Student: The target is a hydrocarbon binding protein from Lactobacillaceae, or possibly one domain of it: MKKNFYNQVLSHSTGTTLGSELLRDVLIPSLVGNNEDIMYWAGKLLARKLLLATDNDLRLFFEYAGWGTLTHIKSKKEEHTFELSGEPVKVRFDATEKPDFQLEAGFIAETFQLHNNLTTEAKVEKIDSKKPLVTLTITIDSHAPVQTEASSIEPFSMIEFDKVQSTQTTDE

The starting design is a 69-residue minibinder: NKELEKILKELKKEYEEVVKELIEINIKNGGNPMDEDKWSKEDLEKRDKLRARKYALRREIAEVKELLQ

Here is the predicted structure of the unmutated complex.
């Protein structure tokens, strides 16, 4: 957290940004300390509880969750490059000295693992605080099948939700 | 509970078969689940049906396990 946390967060007009930022960059880091793996695991836990219906729901989930703009850049064999950018990412760099992105990485990795039943890990490859931009490498191992645990959680389609909302708002 | 245990075993077997088919269709289409442009429309539809069945089986298995407690 930076000295100007309040000024950086409150300068945004997007509603509840303070509530999300104080949880993400002040409270949670205070509770978990220096254990970077806990946030990666927490992201995986979120993906299991907030099961998305398709891989393509990830971009919309990131927008609705206020995590930023997630863009698939390229795929080469088993490696898939994503970039995370936008105003939410800028706010985190402006308000927090060294924001981590392990929660996002774990969420992405587990989402793909659940959908494909292939061992999947995500790595925060590069952090550029100036652009700002975060580069993530997702590895989906086509030779490492994995069974997932039984769950009564129903998959949710962000894409279908977004279509319904767009139709309703344009009818007003 | 012998009948519920039999149902659970059959559900787990079907789940494993569905997962095997999902992995096979991914390999058939180049092994990259993110590069959907390389997938035929027919195979994308089959994948979507298999994923839906997988999640239904996960739910049914969880429900039977709860009844066996």
């Amino acid at each position: 957290m930076k000295k100007n946390f309040y000024n950086q967060v409150l300068s945004h007009s997007t509603g509840t940004t303070l509530g999300s930022e104080l949880l993400r960059d002040v409270l949670i880091p205070s509770l978990v300390g220096n254990n970077e793996d806990i946030m990666y695991w927490a992201g995986k836990l979120l993906a299991r509880k907030l099961l998305l219906a398709t891989d393509n729901d990830l971009r919309l989930f990131f927008e609705y969750a206020g995590w930023g703009t997630l863009t698939h850049i390229k795929s080469k064999k088993e490696e898939h490059t994503f970039e995370l950018s936008g105003e939410p990412v800028k706010v985190r760099f402006d308000a927090t000295e060294k924001p981590d992105f392990q929660l996002e990485a774990g969420f992405i990795a587990e989402t793909f693992q659940l959908h494909n039943n292939l061992t999947t890990e995500a790595k925060v490859e590069k952090i550029d605080s100036k652009k700002p931009l975060v580069t993530l490498t997702i590895t989906i191992d086509s030779h490492a099948p994995v069974q997932t645990e039984a769950s009564s959680i129903e998959p949710f389609s962000m894409i279908e939700f977004d279509k319904v909302q767009s139709t309703q708002t344009t009818d007003e | 509970n012998k009948e519920l245990e039999k149902i659970l075993k059959e559900l787990k077997k079907e789940y494993e078969e569905v997962v095997k088919e999902l992995i096979e269709i991914n390999i058939k289409n180049g092994g990259n689940p993110m590069d959907e442009d390389k997938w035929s429309k027919e195979d994308l539809e089959k994948r979507d049906k298999l994923r839906a069945r997988k999640y239904a089986l996960r739910r049914e298995i969880a429900e039977v396990k709860e009844l066996l407690q």

What is the site like?

Tutor: On the target, it includes a helical stretch around Asp55, strands bearing His72, His80 and Phe82, the segment from Phe112 to Leu118, and a long loop running through Pro145 to Pro155. The binder meets it with two helices and their connecting loop. All the structures and binding changes here are computed by a model, not measured.

Student: Is predicted binding to the target worse or better with p.Arg59Gln?

Tutor: Worse, so the starting design stays. The binder's Arg59, in helix 2, lies against the target's Ser152 and Glu154, forms a salt bridge with Glu154, and makes a backbone hydrogen bond with Ser151. Glutamine is shorter and uncharged, so lost charge pairing may contribute, but the variant has no reliable pose to check that against.

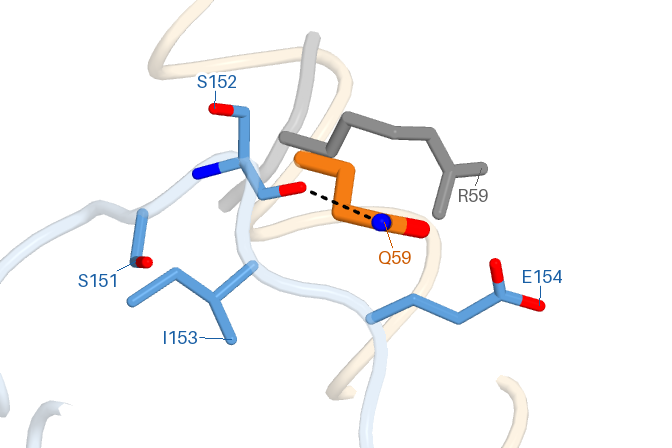
The binder's p.Arg59Gln beside target Ser151, Ser152 and Glu154, with the old side chain gray, the new one orange and target residues blue. These views use one predicted model apiece and draw its polar contacts as dashes; the discussion ignores those that don't recur across predictions.

Student: Going by the predictions, can I order p.Tyr15His/p.Asn32Tyr/p.Lys54Ser without worrying about losing binding?

Tutor: No, binding likely drops. All three original residues make hydrogen bonds to the target: Tyr15 in helix 1 to Thr148, Asn32 in the loop to His80, and Lys54 in helix 2 to Asn117 and the backbone of Leu114 and His115. The model cannot place the variant with confidence, and no single substitution can be blamed.

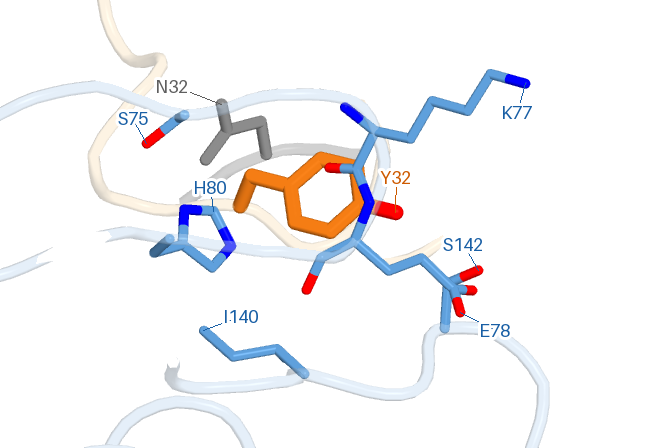
The binder's p.Asn32Tyr, with target Ser75, His80 and Ile140 among the residues drawn.

Student: Choose one label for the predicted effect of p.Leu22Asn: beneficial, detrimental, or neutral.

Tutor: Neutral, so it is not kept. The binder's Leu22, in helix 1, only grazes the target's Asn117. Asparagine's amide hydrogen-bonds to that residue and to the His115 backbone, while the binder's Arg51 loses its own bond to that backbone. Polar groups must give up water to pair, which may be why new hydrogen bonds bring no clear gain.

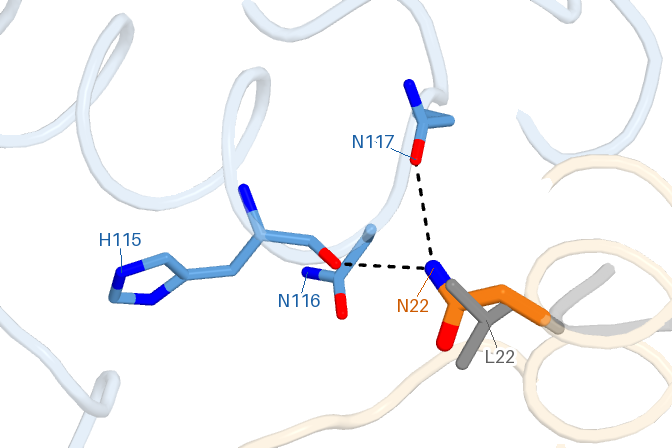
The binder's p.Leu22Asn near target His115, Asn116 and Asn117.

Student: Does p.Glu16Asp/p.Arg51Met make modelled binding worse or better?

Tutor: Far better, and this becomes the best design so far. In helix 1, either acid at position 16 just brushes the target's Gln147. In helix 2, Arg51 has a salt bridge with the target's Asp55 and hydrogen bonds to His115 and Asn116; methionine keeps only the packing against His115. Meanwhile, the binder's Asn26 engages target Asn116, and its Ile27 reaches Ser142. A flexible nonpolar side chain may let this region settle more comfortably, though the step does not separate the two substitutions.

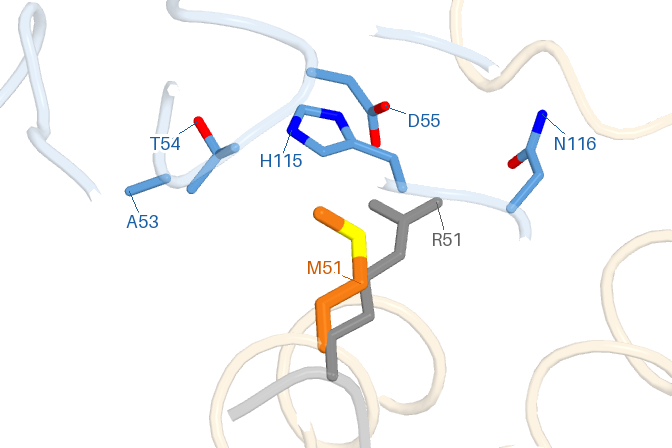
The binder's p.Arg51Met near target Asp55, His115 and Asn116.

Student: Is p.Met34Phe safe to order, as far as predicted binding goes?

Tutor: No, binding is expected to fall sharply. The binder's Met34, in the loop, rests against the target's His72 and Phe82, and its backbone hydrogen-bonds to His72. Phenylalanine adds contact with Asp55 and Phe112 but loses that bond. The binder's Asn26 and Gly31 also lose bonds to target Asn116, and its Asn32 loses one to His72. The rigid ring seems to disturb the loop as it is currently built.

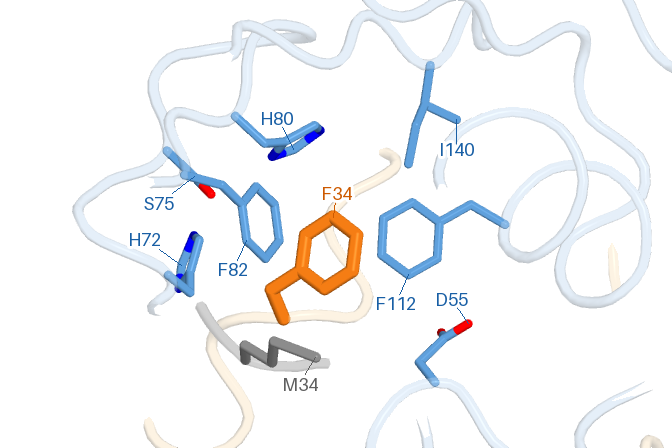
The binder's p.Met34Phe among target Asp55, His72, Phe82 and Phe112.

Student: Which label does the model give p.Asn32Ala/p.Met34Phe/p.Arg59Met: beneficial, detrimental, or neutral?

Tutor: Strongly detrimental to predicted binding. Alanine at binder position 32 gives up asparagine's hydrogen bonds to the target's His72 and His80, and hardly reaches the surface. Phe34 has the same partners as in the previous step. Met59 still touches target Glu154 but cannot form a salt bridge. Since p.Met34Phe alone already does badly, the cost of the other two is unclear.

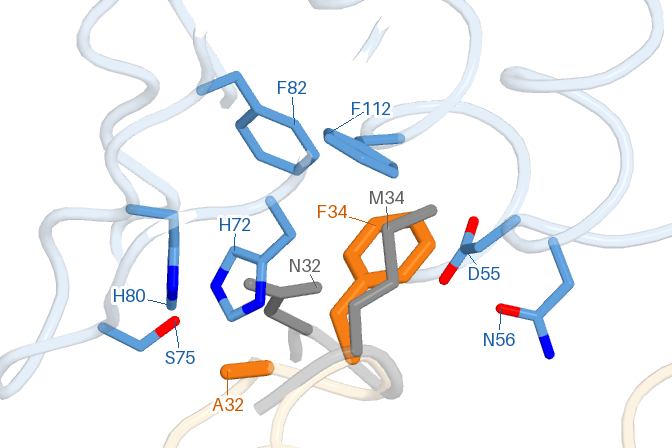
The binder's p.Asn32Ala/p.Met34Phe near target His72, His80, Phe82 and Phe112.

Student: Is binding predicted to be worse or better with p.Asn26Ser/p.Pro33Ser/p.Met34Phe?

Tutor: Better, and all three are carried forward. In helix 1, the smaller Ser26 still hydrogen-bonds to the target's Asn116, though no longer to its backbone. In the loop, Pro33 merely rests on target Asp55, whereas serine hydrogen-bonds to it through both side chain and backbone. Phe34 now reaches the target's Leu58, Arg59 and Leu70 as well as Asp55, His72 and Phe82.

Student: Why would the same phenylalanine fare differently?

Tutor: Proline restricts the backbone and has no amide hydrogen to donate. Replacing it plausibly lets the loop anchor on Asp55 and seat the ring differently. That is an inference, since Ser26 arrives at the same time.

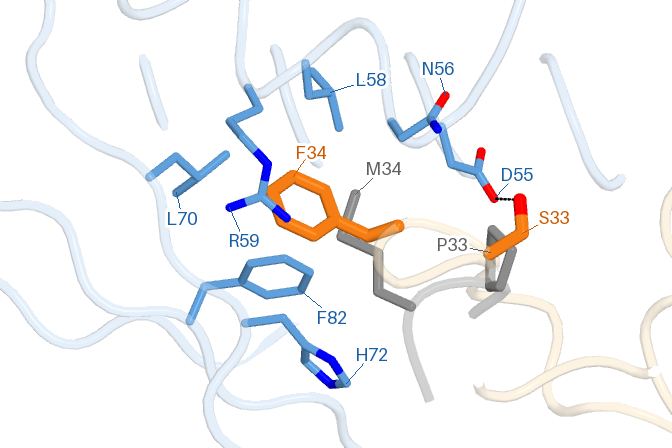
The binder's p.Pro33Ser/p.Met34Phe beside target Asp55, Leu58, Arg59, Leu70, His72 and Phe82.

Student: Could I order p.Asp35Ser and expect to keep binding?

Tutor: No, predicted binding drops. The binder's Asp35, in the loop, touches the target's His72 and forms a salt bridge with the target's Arg59. Serine hydrogen-bonds to His72 but has no charge to offer the arginine, which probably explains the loss.

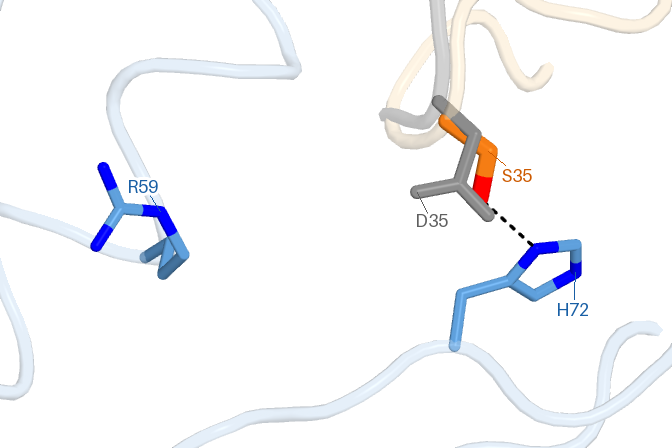
The binder's p.Asp35Ser beside target Arg59 and His72.

Student: Is p.Ser33Tyr predicted to be beneficial, detrimental, or neutral?

Tutor: Detrimental, by a large margin. The binder's Ser33 hydrogen-bonds to the target's Asp55. Tyrosine leaves that partner and lies against His80, Asn116, Leu118 and Ile140, while the binder's Ser26 loses its hold on target Asn116. The bulky ring appears to rearrange the loop, and its new packing does not make up for the lost polar anchors.

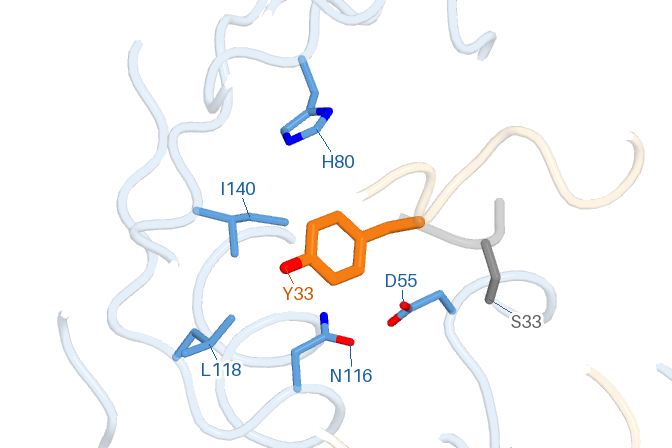
The binder's p.Ser33Tyr with target Asp55, His80, Asn116, Leu118 and Ile140.

Student: With p.Tyr55Phe, is computed binding worse or better?

Tutor: Better, making this the best design so far. The binder's Tyr55, in helix 2, sits against the target's Leu51 and Pro155 and hydrogen-bonds to the Leu114 backbone. Phenylalanine lacks the hydroxyl and loses that bond, but keeps the packing and adds His115. This largely nonpolar patch seems to reward the ring's fit more than the hydrogen bond.

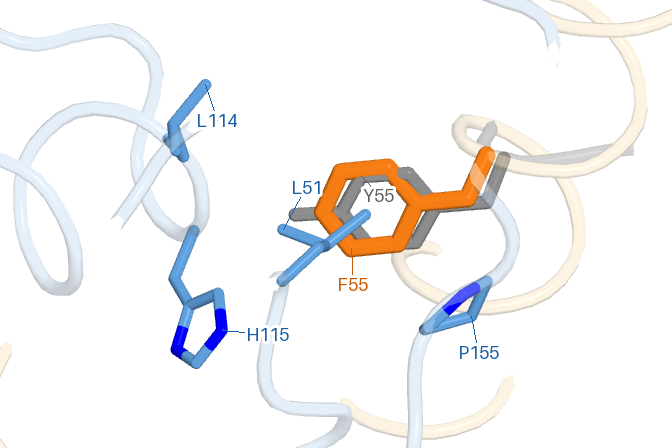
The binder's p.Tyr55Phe among target Leu51, Leu114, His115 and Pro155.

Student: Would the predictions let me order p.Met51Arg/p.Arg58Met without fear of losing binding?

Tutor: No, binding likely drops a long way. Arginine at binder position 51 regains the salt bridge with the target's Asp55 and hydrogen-bonds to His115, but the binder's Gly30 and Gly31 lose backbone bonds to target His80 and Asn116. Further along helix 2, Arg58 lies against target Glu149 and Ala150, while methionine keeps only Ala150. The result fits a preference for Met51, although position 58 could share the blame.

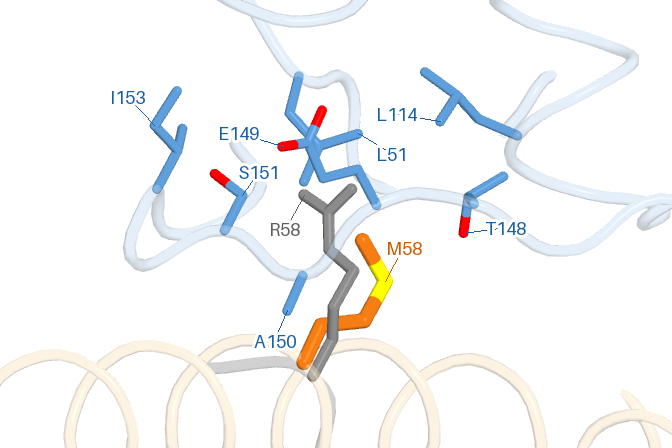
The binder's p.Arg58Met near target Thr148, Glu149, Ala150 and Ser151.

Student: Pick a label for p.Ser26His/p.Asp35Trp/p.Phe55Ala in the model: beneficial, detrimental, or neutral.

Tutor: Strongly detrimental to predicted binding. Larger rings replace the binder's Ser26 and Asp35, which hydrogen-bond to the target's Asn116 and His72, respectively. Alanine removes the ring that rests on target Leu51, His115 and Pro155. Crowding and an empty space are both plausible, but no trustworthy pose emerges to tell them apart.

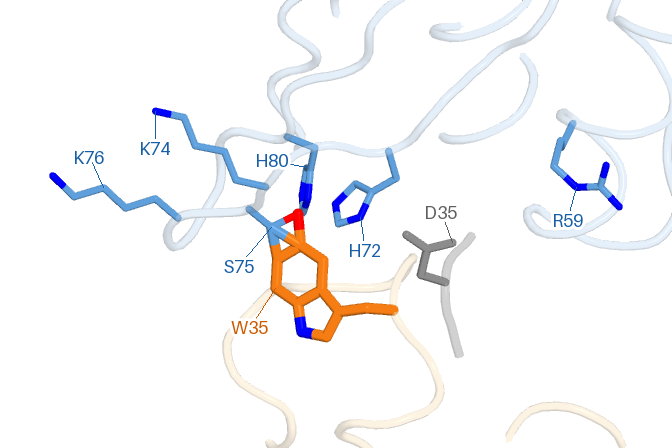
The binder's p.Asp35Trp with target Arg59, His72, Ser75 and His80.

Student: Is expected binding worse or better with p.Arg58Lys?

Tutor: Neither; it is about unchanged, and Arg58 stays. Lysine keeps the positive charge and the contact with the target's Ala150, and hydrogen-bonds to Thr148 and the Glu149 backbone. In exchange, the binder's Tyr15 loses its bond to target Thr148, and the binder's Arg59 loses its salt bridge with Glu154. The gains and losses appear to balance, so neither lost contact looks indispensable.

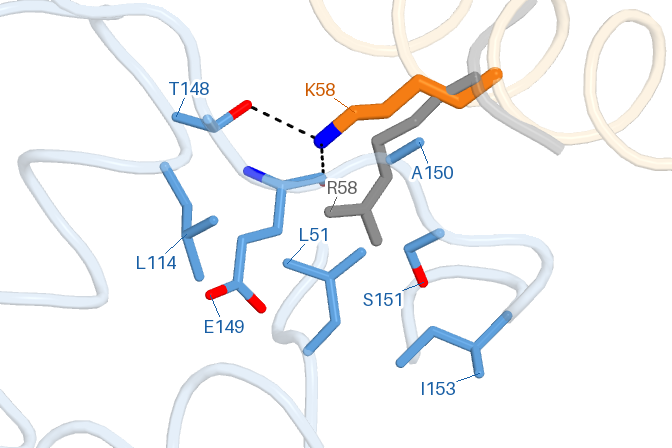
The binder's p.Arg58Lys near target Thr148, Glu149 and Ala150.

Student: Can I order p.Phe55Leu without worrying about the binding prediction?

Tutor: No, binding is predicted to be far worse. Leucine at binder position 55 still touches the target's Pro155, but loses Leu51 and His115. Being hydrophobic is apparently not enough: a broad, flat ring spans this patch, and a shorter branched side chain does not.

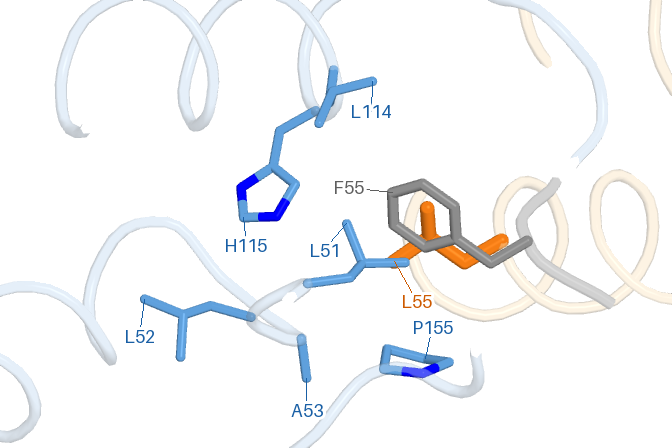
The binder's p.Phe55Leu among target Leu51, His115 and Pro155.

Student: For predicted binding, is p.Tyr15His/p.Ser26Gln/p.Lys54Ala beneficial, detrimental, or neutral?

Tutor: Detrimental, and markedly so. The binder's Gln26 keeps serine's contacts with the target's Asn116, but neither His15 nor Ala54 holds any stable contact. Gone are Tyr15's bond to target Thr148 and Lys54's bonds to Leu114, His115 and Asn117. The binder's Arg58 picks up Leu114 and Asn117, yet its loop loses backbone bonds to target Asp55, His80 and Asn116. Losing lysine's long reach is a plausible cause, but it is never tested alone.

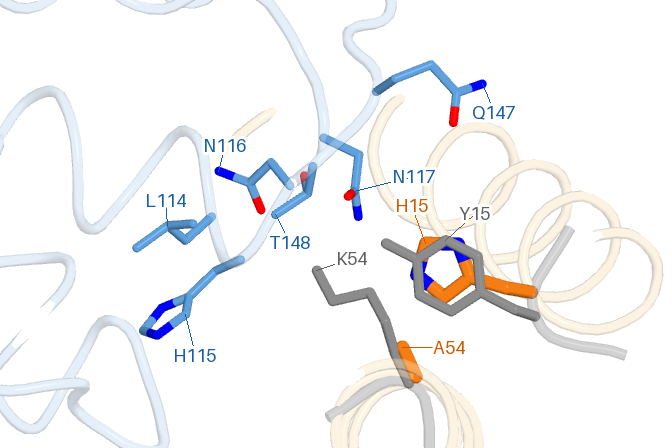
The binder's p.Tyr15His/p.Lys54Ala near target Leu114, His115, Asn117 and Thr148.

Student: Which design is best overall?

Tutor: The one carrying p.Glu16Asp/p.Asn26Ser/p.Pro33Ser/p.Met34Phe/p.Arg51Met/p.Tyr55Phe. It is predicted to bind far better than the start, with a confidently modelled interface.

Its sequence is: NKELEKILKELKKEYDEVVKELIEISIKNGGNSFDEDKWSKEDLEKRDKLMARKFALRREIAEVKELLQ

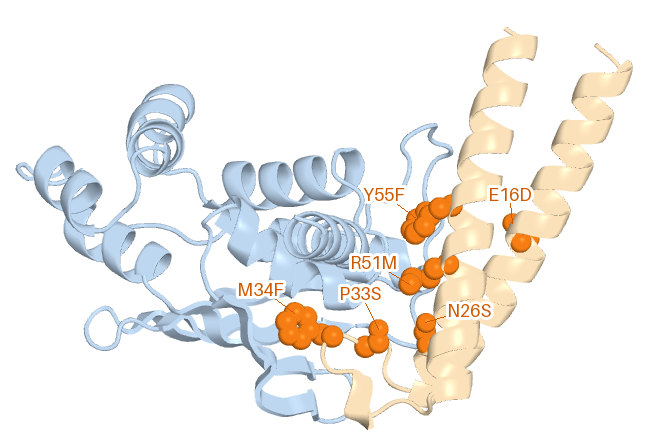
The whole final complex, with the target pale blue, the binder pale orange and side chains that differ from the start shown as orange spheres.

Student: So what does this target want from a binder?

Tutor: In helix 2, the predictions favor an aromatic ring at position 55, preferably phenylalanine, against the target's Leu51, His115 and Pro155. They favor Arg59 facing target Glu154 and accept arginine or lysine at 58. Met51 against target His115, and Lys54 reaching the Leu114 to Asn117 segment, also look preferable, though that evidence comes from combined substitutions.

In the binder's loop, they favor Asn32 by the target's His72 and His80, a small hydrogen-bonding Ser33 at Asp55, and an acidic Asp35 near His72 and the target's Arg59. Phe34 suits the patch around target Leu58, Leu70 and Phe82, but comes out ahead only alongside Ser33 and Ser26, the helix 1 residue that bonds to target Asn116.

They argue against a bulky ring at binder position 33, a smaller aliphatic side chain at 55, and removing the charge at 35 or 59. They also caution against adding hydrogen bonds or packing at the expense of the loop's existing hold on the target.